# A helical minibinder against an ArsC family regulator

A methionine marks the middle of this site, on a helix that also presents a valine, a pair of glutamates and an arginine. The target was an ArsC family transcriptional regulator from Gammaproteobacteria bacterium SG8_31, possibly a single domain of it, and the binder was a 91-residue miniprotein. All structures and binding outcomes here were computed, and none was checked by experiment.

Target sequence: MAITLFGIASCDTCRKARRWLDENDLAYHYHDIRRDGLPATALKDWVRRAGWEAVLNRRSATWRRIPDVDRNIDGPEEAMVLMREYPPIIKRPILSAGKTLLVGFDPDEYAATLLGSSK

Starting binder: DAAAAIEAPAAAGGDADAARLAREFEQIQKHYRTKFTLLQWDFEEKMRDPKVKRLNQRDVILEYRAKVRRLRRERERDLRELLRRFRRRRQ

Here is the predicted structure of the unmutated complex.
């Protein structure tokens, strides 16, 4: 099971997720969205599987600085356009492993999903 | 851009029907701007892939052009239908 963890530099929850994966001997590839770019196919997949509202980080400082008229999102396509323009409004981290998609870091959810079954 | 030939209606103060038409017109334009932006993003990502550049570039370009033409026709159709419905209601 190949694990990819998507994050942005200086992200505390991303650091906690990486530490958790290291402590549990789970190999992963870390994809820094700002350094390595935001793949269109990945964002489409996350929005399709989790819904755009679950992927959107309304608590980010970047979200608060976006003008109100631009924050009026009407559906997943508009959300993706805005997320492309302002990657920090994407929730962090996102863990992808085959059929598994975890948005944000919750150690109980990580344990139940990644340690509880062999596939 | 073929839909650019369809002139946006002016929002008239005091005419609620004209103001509603202008708002609905802009809603359709925004809907298709979003779709064009995402289509272009997909195209750009594919064209950056070295394997696509070497092996499949022509097919990717032709597919993109076909999708652009389809979206332009759909936008033009939607805008013309809006204007036709507006004229019918005013009669």
């Amino acid at each position: 099971m190949a694990i990819t963890l998507f994050g942005i530099a200086s992200c505390d929850t991303c650091r906690k997720a990486r530490r958790w994966l290291d402590e549990n001997d789970l190999a992963y590839h870390y994809h820094d969205i700002r350094r390595d770019g935001l793949p269109a196919t990945a964002l489409k997949d996350w929005v399709r599987r989790a819904g755009w509202e679950a992927v959107l980080n309304r608590r980010s400082a970047t979200w608060r600085r976006i003008p109100d008229v631009d924050r009026n999102i009407d559906g997943p396509e508009e959300a993706m356009v805005l997320m492309r323009e302002y990657p920090p409004i994407i929730k962090r981290p996102i863990l992808s492993a085959g059929k598994t998609l975890l948005v944000g870091f919750d150690p109980d959810e990580y344990a139940a999903t990644l340690l509880g079954s062999s596939k | 851009d073929a839909a650019a030939a369809i002139e946006a209606p002016a929002a008239a103060g005091g005419d609620a029907d004209a103001a509603r038409l202008a708002r609905e017109f802009e809603q359709i334009q925004k809907h298709y701007r979003t779709k064009f932006t995402l289509l272009q993003w997909d195209f750009e990502e594919k064209m950056r892939d070295p394997k696509v550049k070497r092996l499949n570039q022509r097919d990717v370009i032709l597919e993109y052009r076909a999708k652009v033409r389809r979206l332009r026709r759909e936008r033009e159709r939607d805008l013309r239908e809006l204007l036709r419905r507006f004229r019918r209601r005013r009669q």

The binder's first helix formed the starting interface, with nonpolar contacts in the middle and salt bridges on either side. Each mutant was made from the baseline, the best design up to that point, and compared with it. Substitutions always refer to the binder.

## The salt bridges and the nonpolar center

The first mutant combined Thr34Glu, Asp42Gly and Glu44Leu. Thr34 had rested against target Glu77 and Glu78, while Asp42 and Glu44 had paired with target Lys44 and Arg84, respectively. Predicted affinity decreased sharply, and no reliable binding mode emerged. Losing the salt bridges and placing an acid beside the target's glutamates could both have contributed.

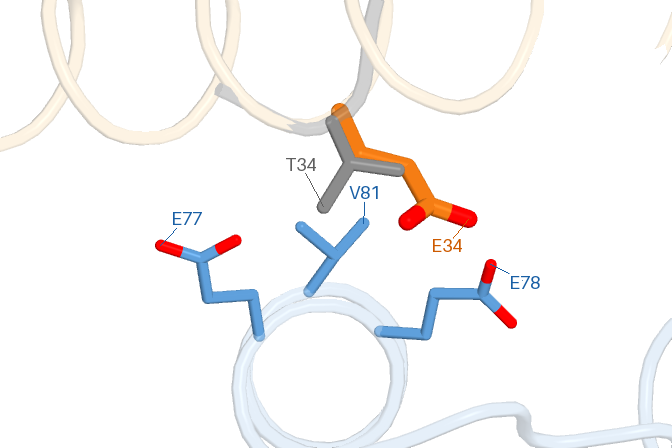
Thr34Glu laid onto the baseline pose near target Glu77, Glu78 and Val81, with the old side chain gray, the new one orange and target residues blue. Only one of the repeated predictions is pictured each time, with dashes for its possible hydrogen bonds; the text follows the consensus of the predictions, so the two can differ.

Asp42Ala and Glu44Arg changed the same acidic partners of target Lys44 and Arg84. Together they brought a steep decline in predicted binding, leaving the binder's placement uncertain. Alanine cannot form a salt bridge, and an arginine facing target Arg84 would probably be repelled.

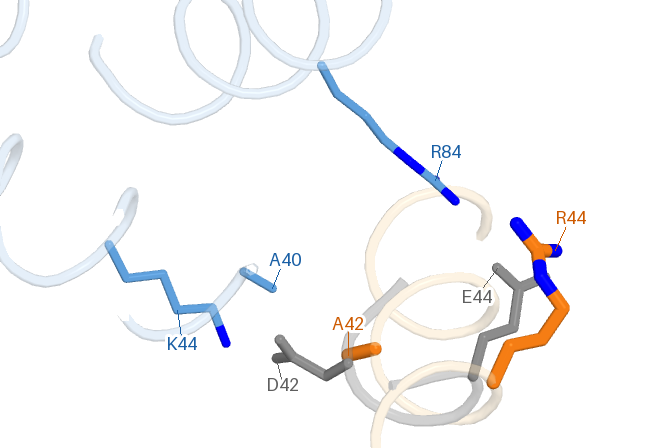
Asp42Ala and Glu44Arg laid onto the baseline pose near target Ala40, Lys44 and Arg84.

Thr34Ala, Leu38Met and Glu44Asp came next. Thr34 had touched the target's glutamates, Leu38 had lain against target Glu77, Met80 and Val81, and Glu44 had reached target Arg84. With these substitutions, binding would probably be severely compromised. No dependable complex was modelled. Aspartate may have fallen short of the arginine, or methionine may have fitted poorly.

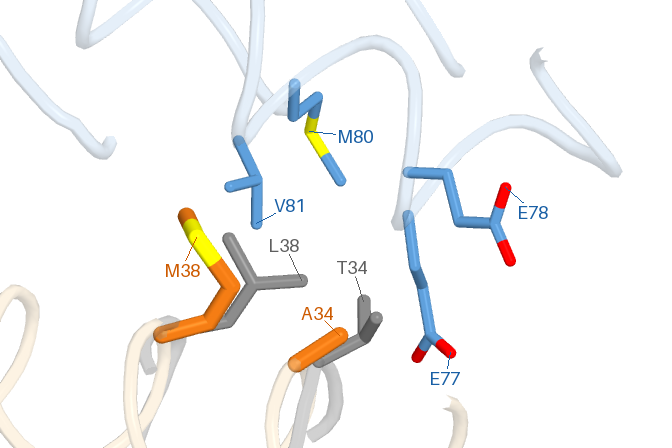
Leu38Met and Thr34Ala laid onto the baseline pose near target Glu77, Glu78, Met80 and Val81.

Another mutant carried Lys30Asn, Leu38His and Trp41Glu. Lys30 had paired with target Glu78, Leu38 had covered the patch around target Met80, and Trp41 had met target Leu38, Ala40, Leu43 and Arg84. It was predicted to be strongly affinity-lowering, with no credible pose. Turning both central hydrophobic residues polar probably removed much of the reward for burying this surface.

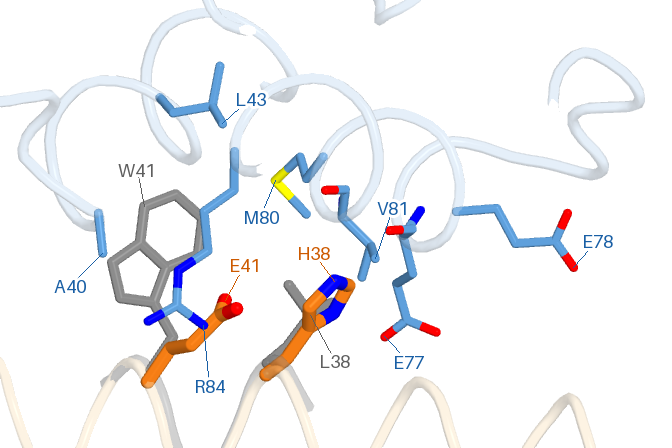
Trp41Glu and Leu38His laid onto the baseline pose near target Ala40, Leu43, Glu77, Met80, Val81 and Arg84.

Trp41Tyr and Glu44Val altered the residues that shared target Arg84, one through its ring and the other through its charge. Computed affinity fell greatly, and the binder found no well-defined position. Tyrosine offers less surface than tryptophan and valine has no charge, so either could have been responsible.

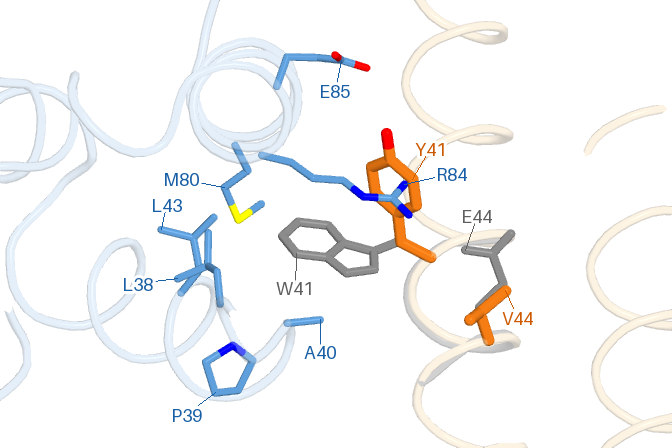
Trp41Tyr and Glu44Val laid onto the baseline pose near target Leu38, Ala40, Leu43, Met80 and Arg84.

Lys35Asp and Glu44Gln replaced the salt-bridge partners of target Glu77 and Arg84. The result was a large decline in predicted binding, without a trustworthy structure. Aspartate would put like charges together at target Glu77, while glutamine would keep the reach of glutamate but lose its charge.

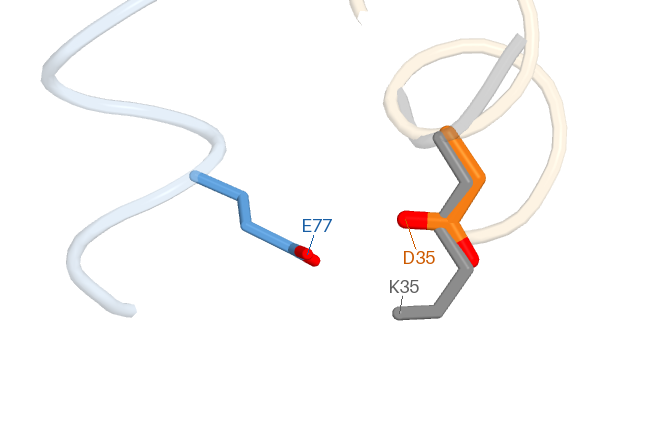
Lys35Asp laid onto the baseline pose beside target Glu77.

Trp41Tyr, Asp42Ala and Glu45Tyr affected the tryptophan's nonpolar contacts, the bridge to target Lys44, and a glutamate that touched target Pro39 and hydrogen-bonded to the backbone of target Ala40. Binding would probably be badly compromised by this combination. The pose was unresolved, plausibly because several neighboring attachments changed at once.

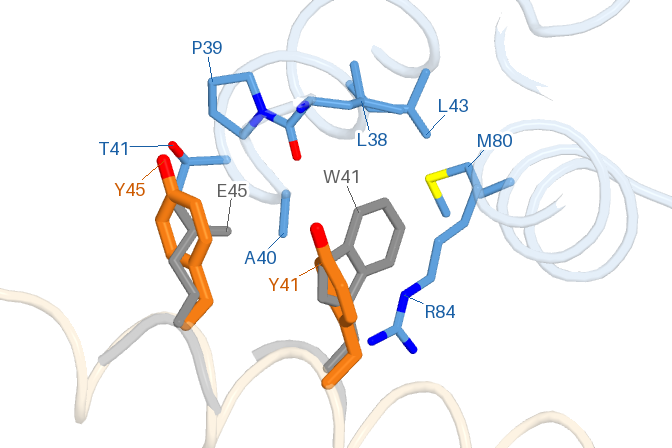
Trp41Tyr and Glu45Tyr laid onto the baseline pose near target Pro39, Ala40, Thr41, Leu43 and Arg84.

## The helix face opposite the target's glutamates

Thr34Pro, Lys35Arg and Leu38Pro replaced residues that had all contacted target Glu77. This mutant was predicted to be roughly affinity-preserving, but it adopted a different pose. Pro34 and Arg35 had no lasting contacts, and Pro38 only grazed target Arg34. Prolines tend to disrupt helices, so the result was no evidence that the original interface tolerated them. The baseline stayed.

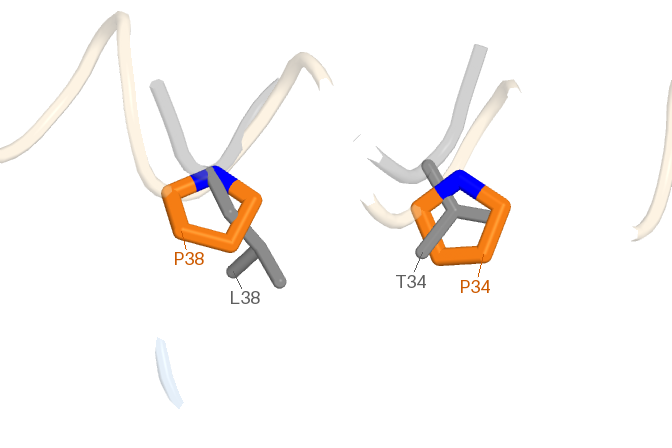
Leu38Pro and Thr34Pro, with the old binder laid onto the new pose and no target residue close enough to draw.

Ala10Ile, Thr34Ala and Glu45Ala involved a loop residue with no regular target contact, the threonine beside target Glu77 and Glu78, and the glutamate bonded to target Ala40. Predicted affinity dropped a long way, and no convincing pose remained. Losing the hydrogen bond to the target's backbone was a possible cause, though it was not isolated.

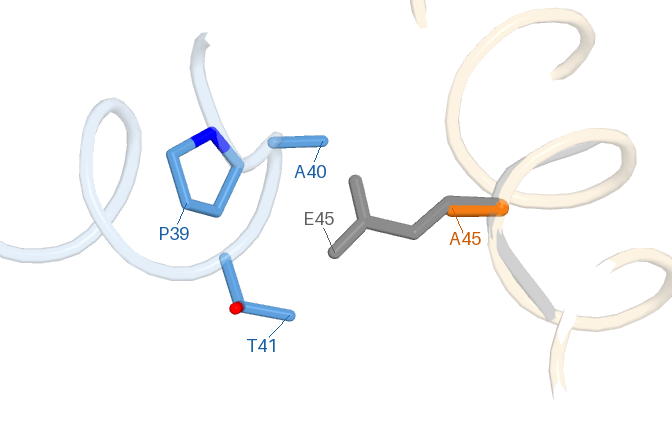
Glu45Ala laid onto the baseline pose near target Pro39, Ala40 and Thr41.

Thr34Ala, Thr37Ile and Glu74Asp followed. Thr34 had faced target Glu77 and Glu78, Thr37 had touched target Val81, and Glu74 lay on the second helix without a stable contact. They gave a large improvement in predicted binding, and all three entered the baseline.

Ala34 and Ile37 kept their predecessors' partners, and binder Asp74 remained uninvolved. Lys30 gained a hydrogen bond to the backbone of target Val69, while Lys35 exchanged its salt bridge with target Glu77 for nonpolar contact. Isoleucine probably suited the valine better than polar threonine had, and alanine favors a helix, but neither could be credited alone. The earlier losses involving Thr34Ala now seemed more likely to reflect its companions.

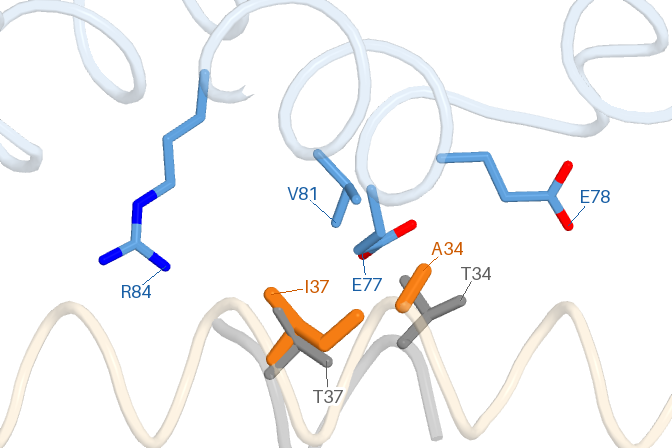
Thr34Ala and Thr37Ile near target Glu77, Glu78, Val81 and Arg84.

## The periphery and the central patch

Arg48Ala and Glu63Asp changed one residue on each of the binder's first and second helices, neither in sustained contact with the target. Binding would probably be left about as it was. The replacements made no contacts either, which likely explained the indifference, and they were not kept.

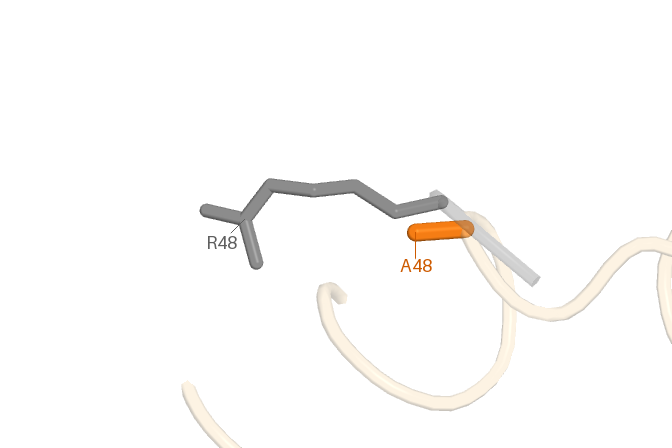
Arg48Ala, with no target residue close enough to draw.

Leu38Ile and Glu45Arg altered the leucine against target Glu77, Met80 and Val81 and the glutamate at target Pro39 and Ala40. The mutant was predicted to be strongly affinity-lowering and could not be placed reliably. Isoleucine changed the shape of a central contact, and arginine brought positive charge toward the region of target Lys44. Either might have interfered.

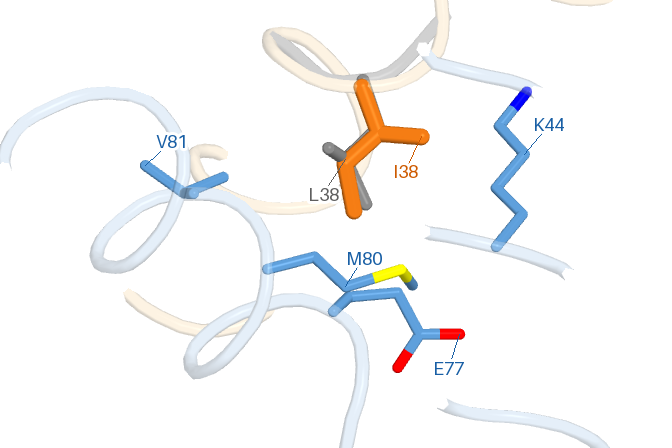
Leu38Ile laid onto the baseline pose near target Lys44, Glu77, Met80 and Val81.

Ala34Lys, Leu38Phe and Trp41Glu replaced residues that had touched the target's glutamates, its Met80 patch and the surface around its Ala40. Modelled affinity decreased greatly, with no settled pose. Although lysine and glutamate could in principle complement nearby target charges, that apparently did not offset losing the tryptophan or adding bulk at 34 and 38.

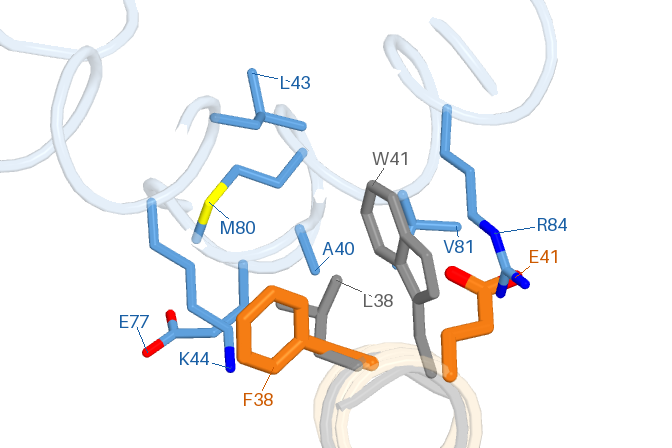
Trp41Glu and Leu38Phe laid onto the baseline pose near target Ala40, Leu43, Lys44, Met80, Val81 and Arg84.

His31Asn, Ala34Thr and Trp41Asp came together. His31 had brushed target Asp74 and Glu78, Ala34 had sat against the glutamates, and Trp41 had spanned target Ala40 and Arg84. Predicted binding declined steeply, and the complex was poorly defined. Threonine at 34 had been compatible with the starting pose, so replacing the broad ring with a small acid was the likelier cause.

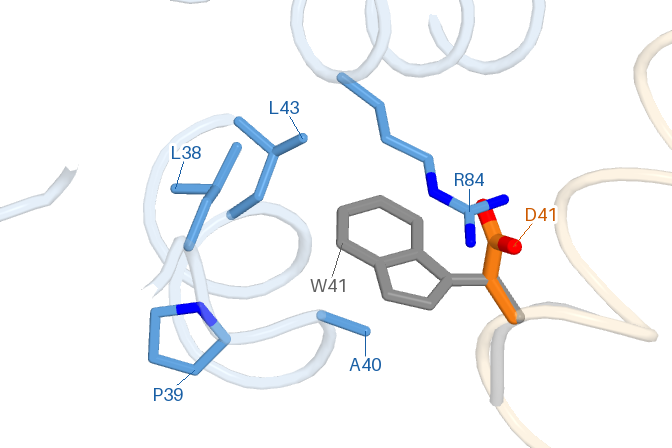
Trp41Asp laid onto the baseline pose near target Leu38, Pro39, Ala40, Leu43 and Arg84.

## The rim and the hydrophobic contacts

Ala19Arg and Glu26Gln changed residues without regular target contacts, while His31Lys replaced the histidine that skimmed target Asp74 and Glu78. Binding would probably be essentially unaffected. Arg19 and Gln26 stayed clear, Lys31 only brushed target Glu78, and Lys35 recovered its salt bridge with target Glu77 in place of the nonpolar contact. The lysine at 31 seemed too loosely engaged to help, and the baseline was retained.

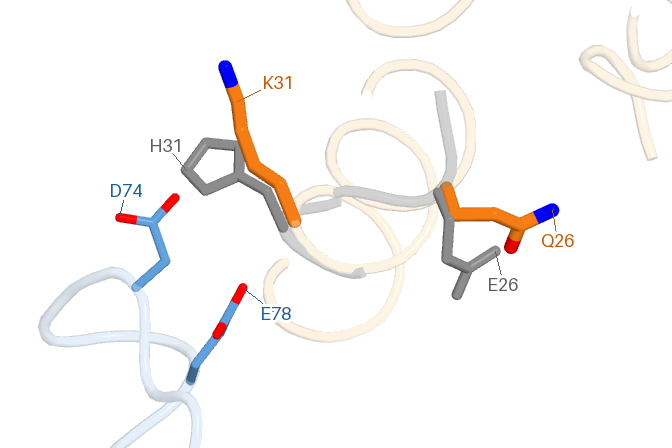
His31Lys and Glu26Gln, with target Asp74 and Glu78.

Ile37Val and Leu38Phe reshaped the contact with target Val81 and the adjacent one with target Glu77, Met80 and Val81. The mutant was predicted to be strongly affinity-lowering. Val37 still touched target Val81, but Phe38 now met target Lys44 and Met80, losing Glu77 and Val81. The ring may have been too bulky for the leucine's place, although the shorter side chain at 37 could also have cost something.

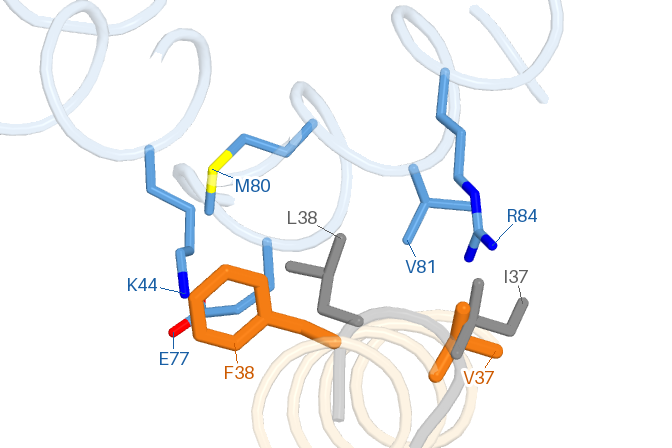
Leu38Phe and Ile37Val near target Lys44, Glu77, Met80, Val81 and Arg84.

Glu26Gln, Glu45Ala and Arg84Ala followed. Of these binder residues, only Glu45 had engaged the target, at Pro39 and Ala40. Predicted affinity decreased, plainly but less drastically. None of the replacements held a contact. Since Glu26Gln had appeared in a neutral mutant and binder Arg84 made no contact, losing Glu45 was the most plausible explanation.

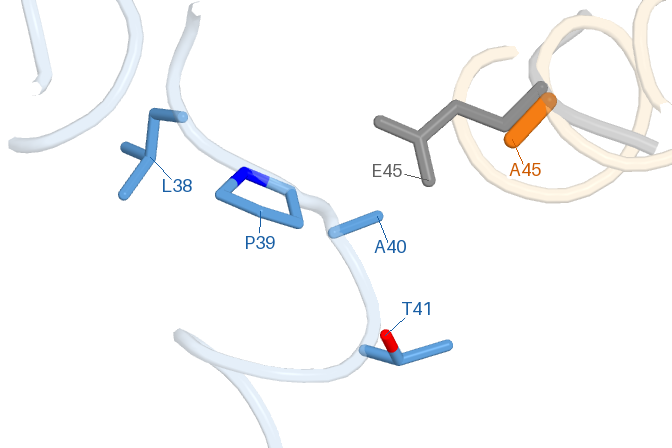
Glu45Ala near target Leu38, Pro39, Ala40 and Thr41.

Arg23Tyr and Leu38Val changed an arginine with no persistent contact and the leucine against target Glu77, Met80 and Val81. The pair gave a clear improvement in predicted binding and became the baseline.

Tyr23 lay against target Val69 and hydrogen-bonded to target Asn72, while Val38 kept Glu77 and Met80 but not Val81. Binder Gln27 also bonded to target Asn72, and His31 settled against target Asp74, bonding to its backbone. Lys30 lost its bond to target Val69, and Trp41 lost target Leu38 and Leu43. Extending the interface toward the target's loop probably helped, though the smaller valine may also have let the helix shift.

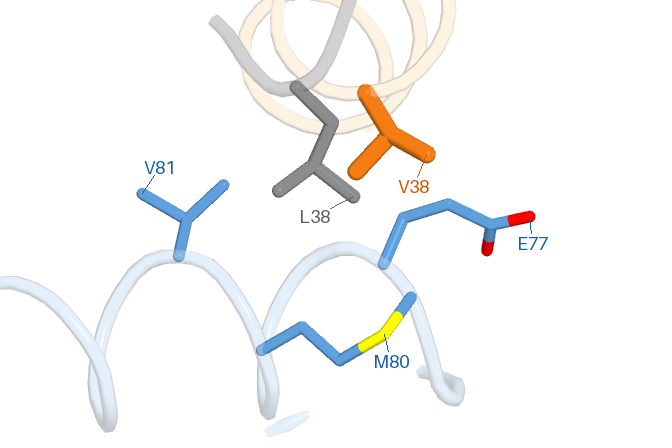
Leu38Val near target Glu77, Met80 and Val81.

## The assembled interface

The best design carried Arg23Tyr, Thr34Ala, Thr37Ile, Leu38Val and Glu74Asp. Its interface was modelled with confidence, and its predicted binding was far better than that of the starting binder.

Final binder: DAAAAIEAPAAAGGDADAARLAYEFEQIQKHYRAKFIVLQWDFEEKMRDPKVKRLNQRDVILEYRAKVRRLRRDRERDLRELLRRFRRRRQ

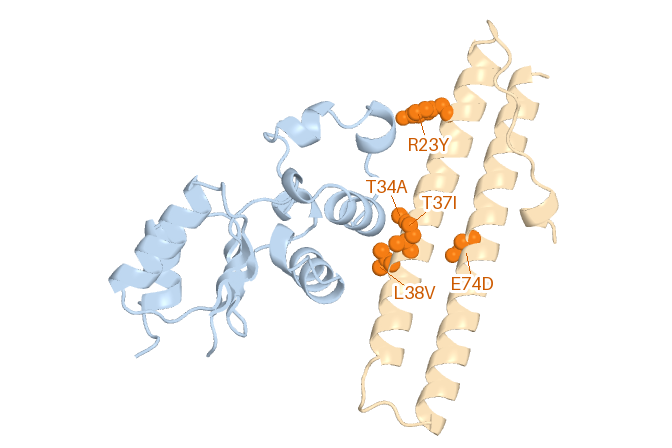
The whole final complex, with the target pale blue, the binder pale orange and side chains that differ from the start as orange spheres.

The predictions favored a nonpolar center: binder Trp41 across target Ala40, Met80, Val81 and Arg84, Ile37 on target Val81, valine or leucine at 38 beside target Met80, and a small alanine at 34 against the target's glutamates. Every mutant lacking Trp41 did far worse, as did both with phenylalanine at 38, although none changed those positions alone.

Around that center, they favored complementary charges, with binder Lys30 and Lys35 facing target Glu78 and Glu77, and binder Asp42 and Glu45 both pairing with target Lys44. Glu44 was not among the final contacts, but every mutant that replaced it fared badly, so it would be prudent to keep. At the target's loop, the best model used Tyr23 against target Val69, with hydrogen bonds from Tyr23, Gln27 and Lys30 to target Asn72 and from His31 to target Asp74 and Glu78.

On these predictions, a binder should avoid acids at 34 and 35, polar replacements or bulky additions in the center, and the loss or reversal of the negative charges at 42, 44 and 45.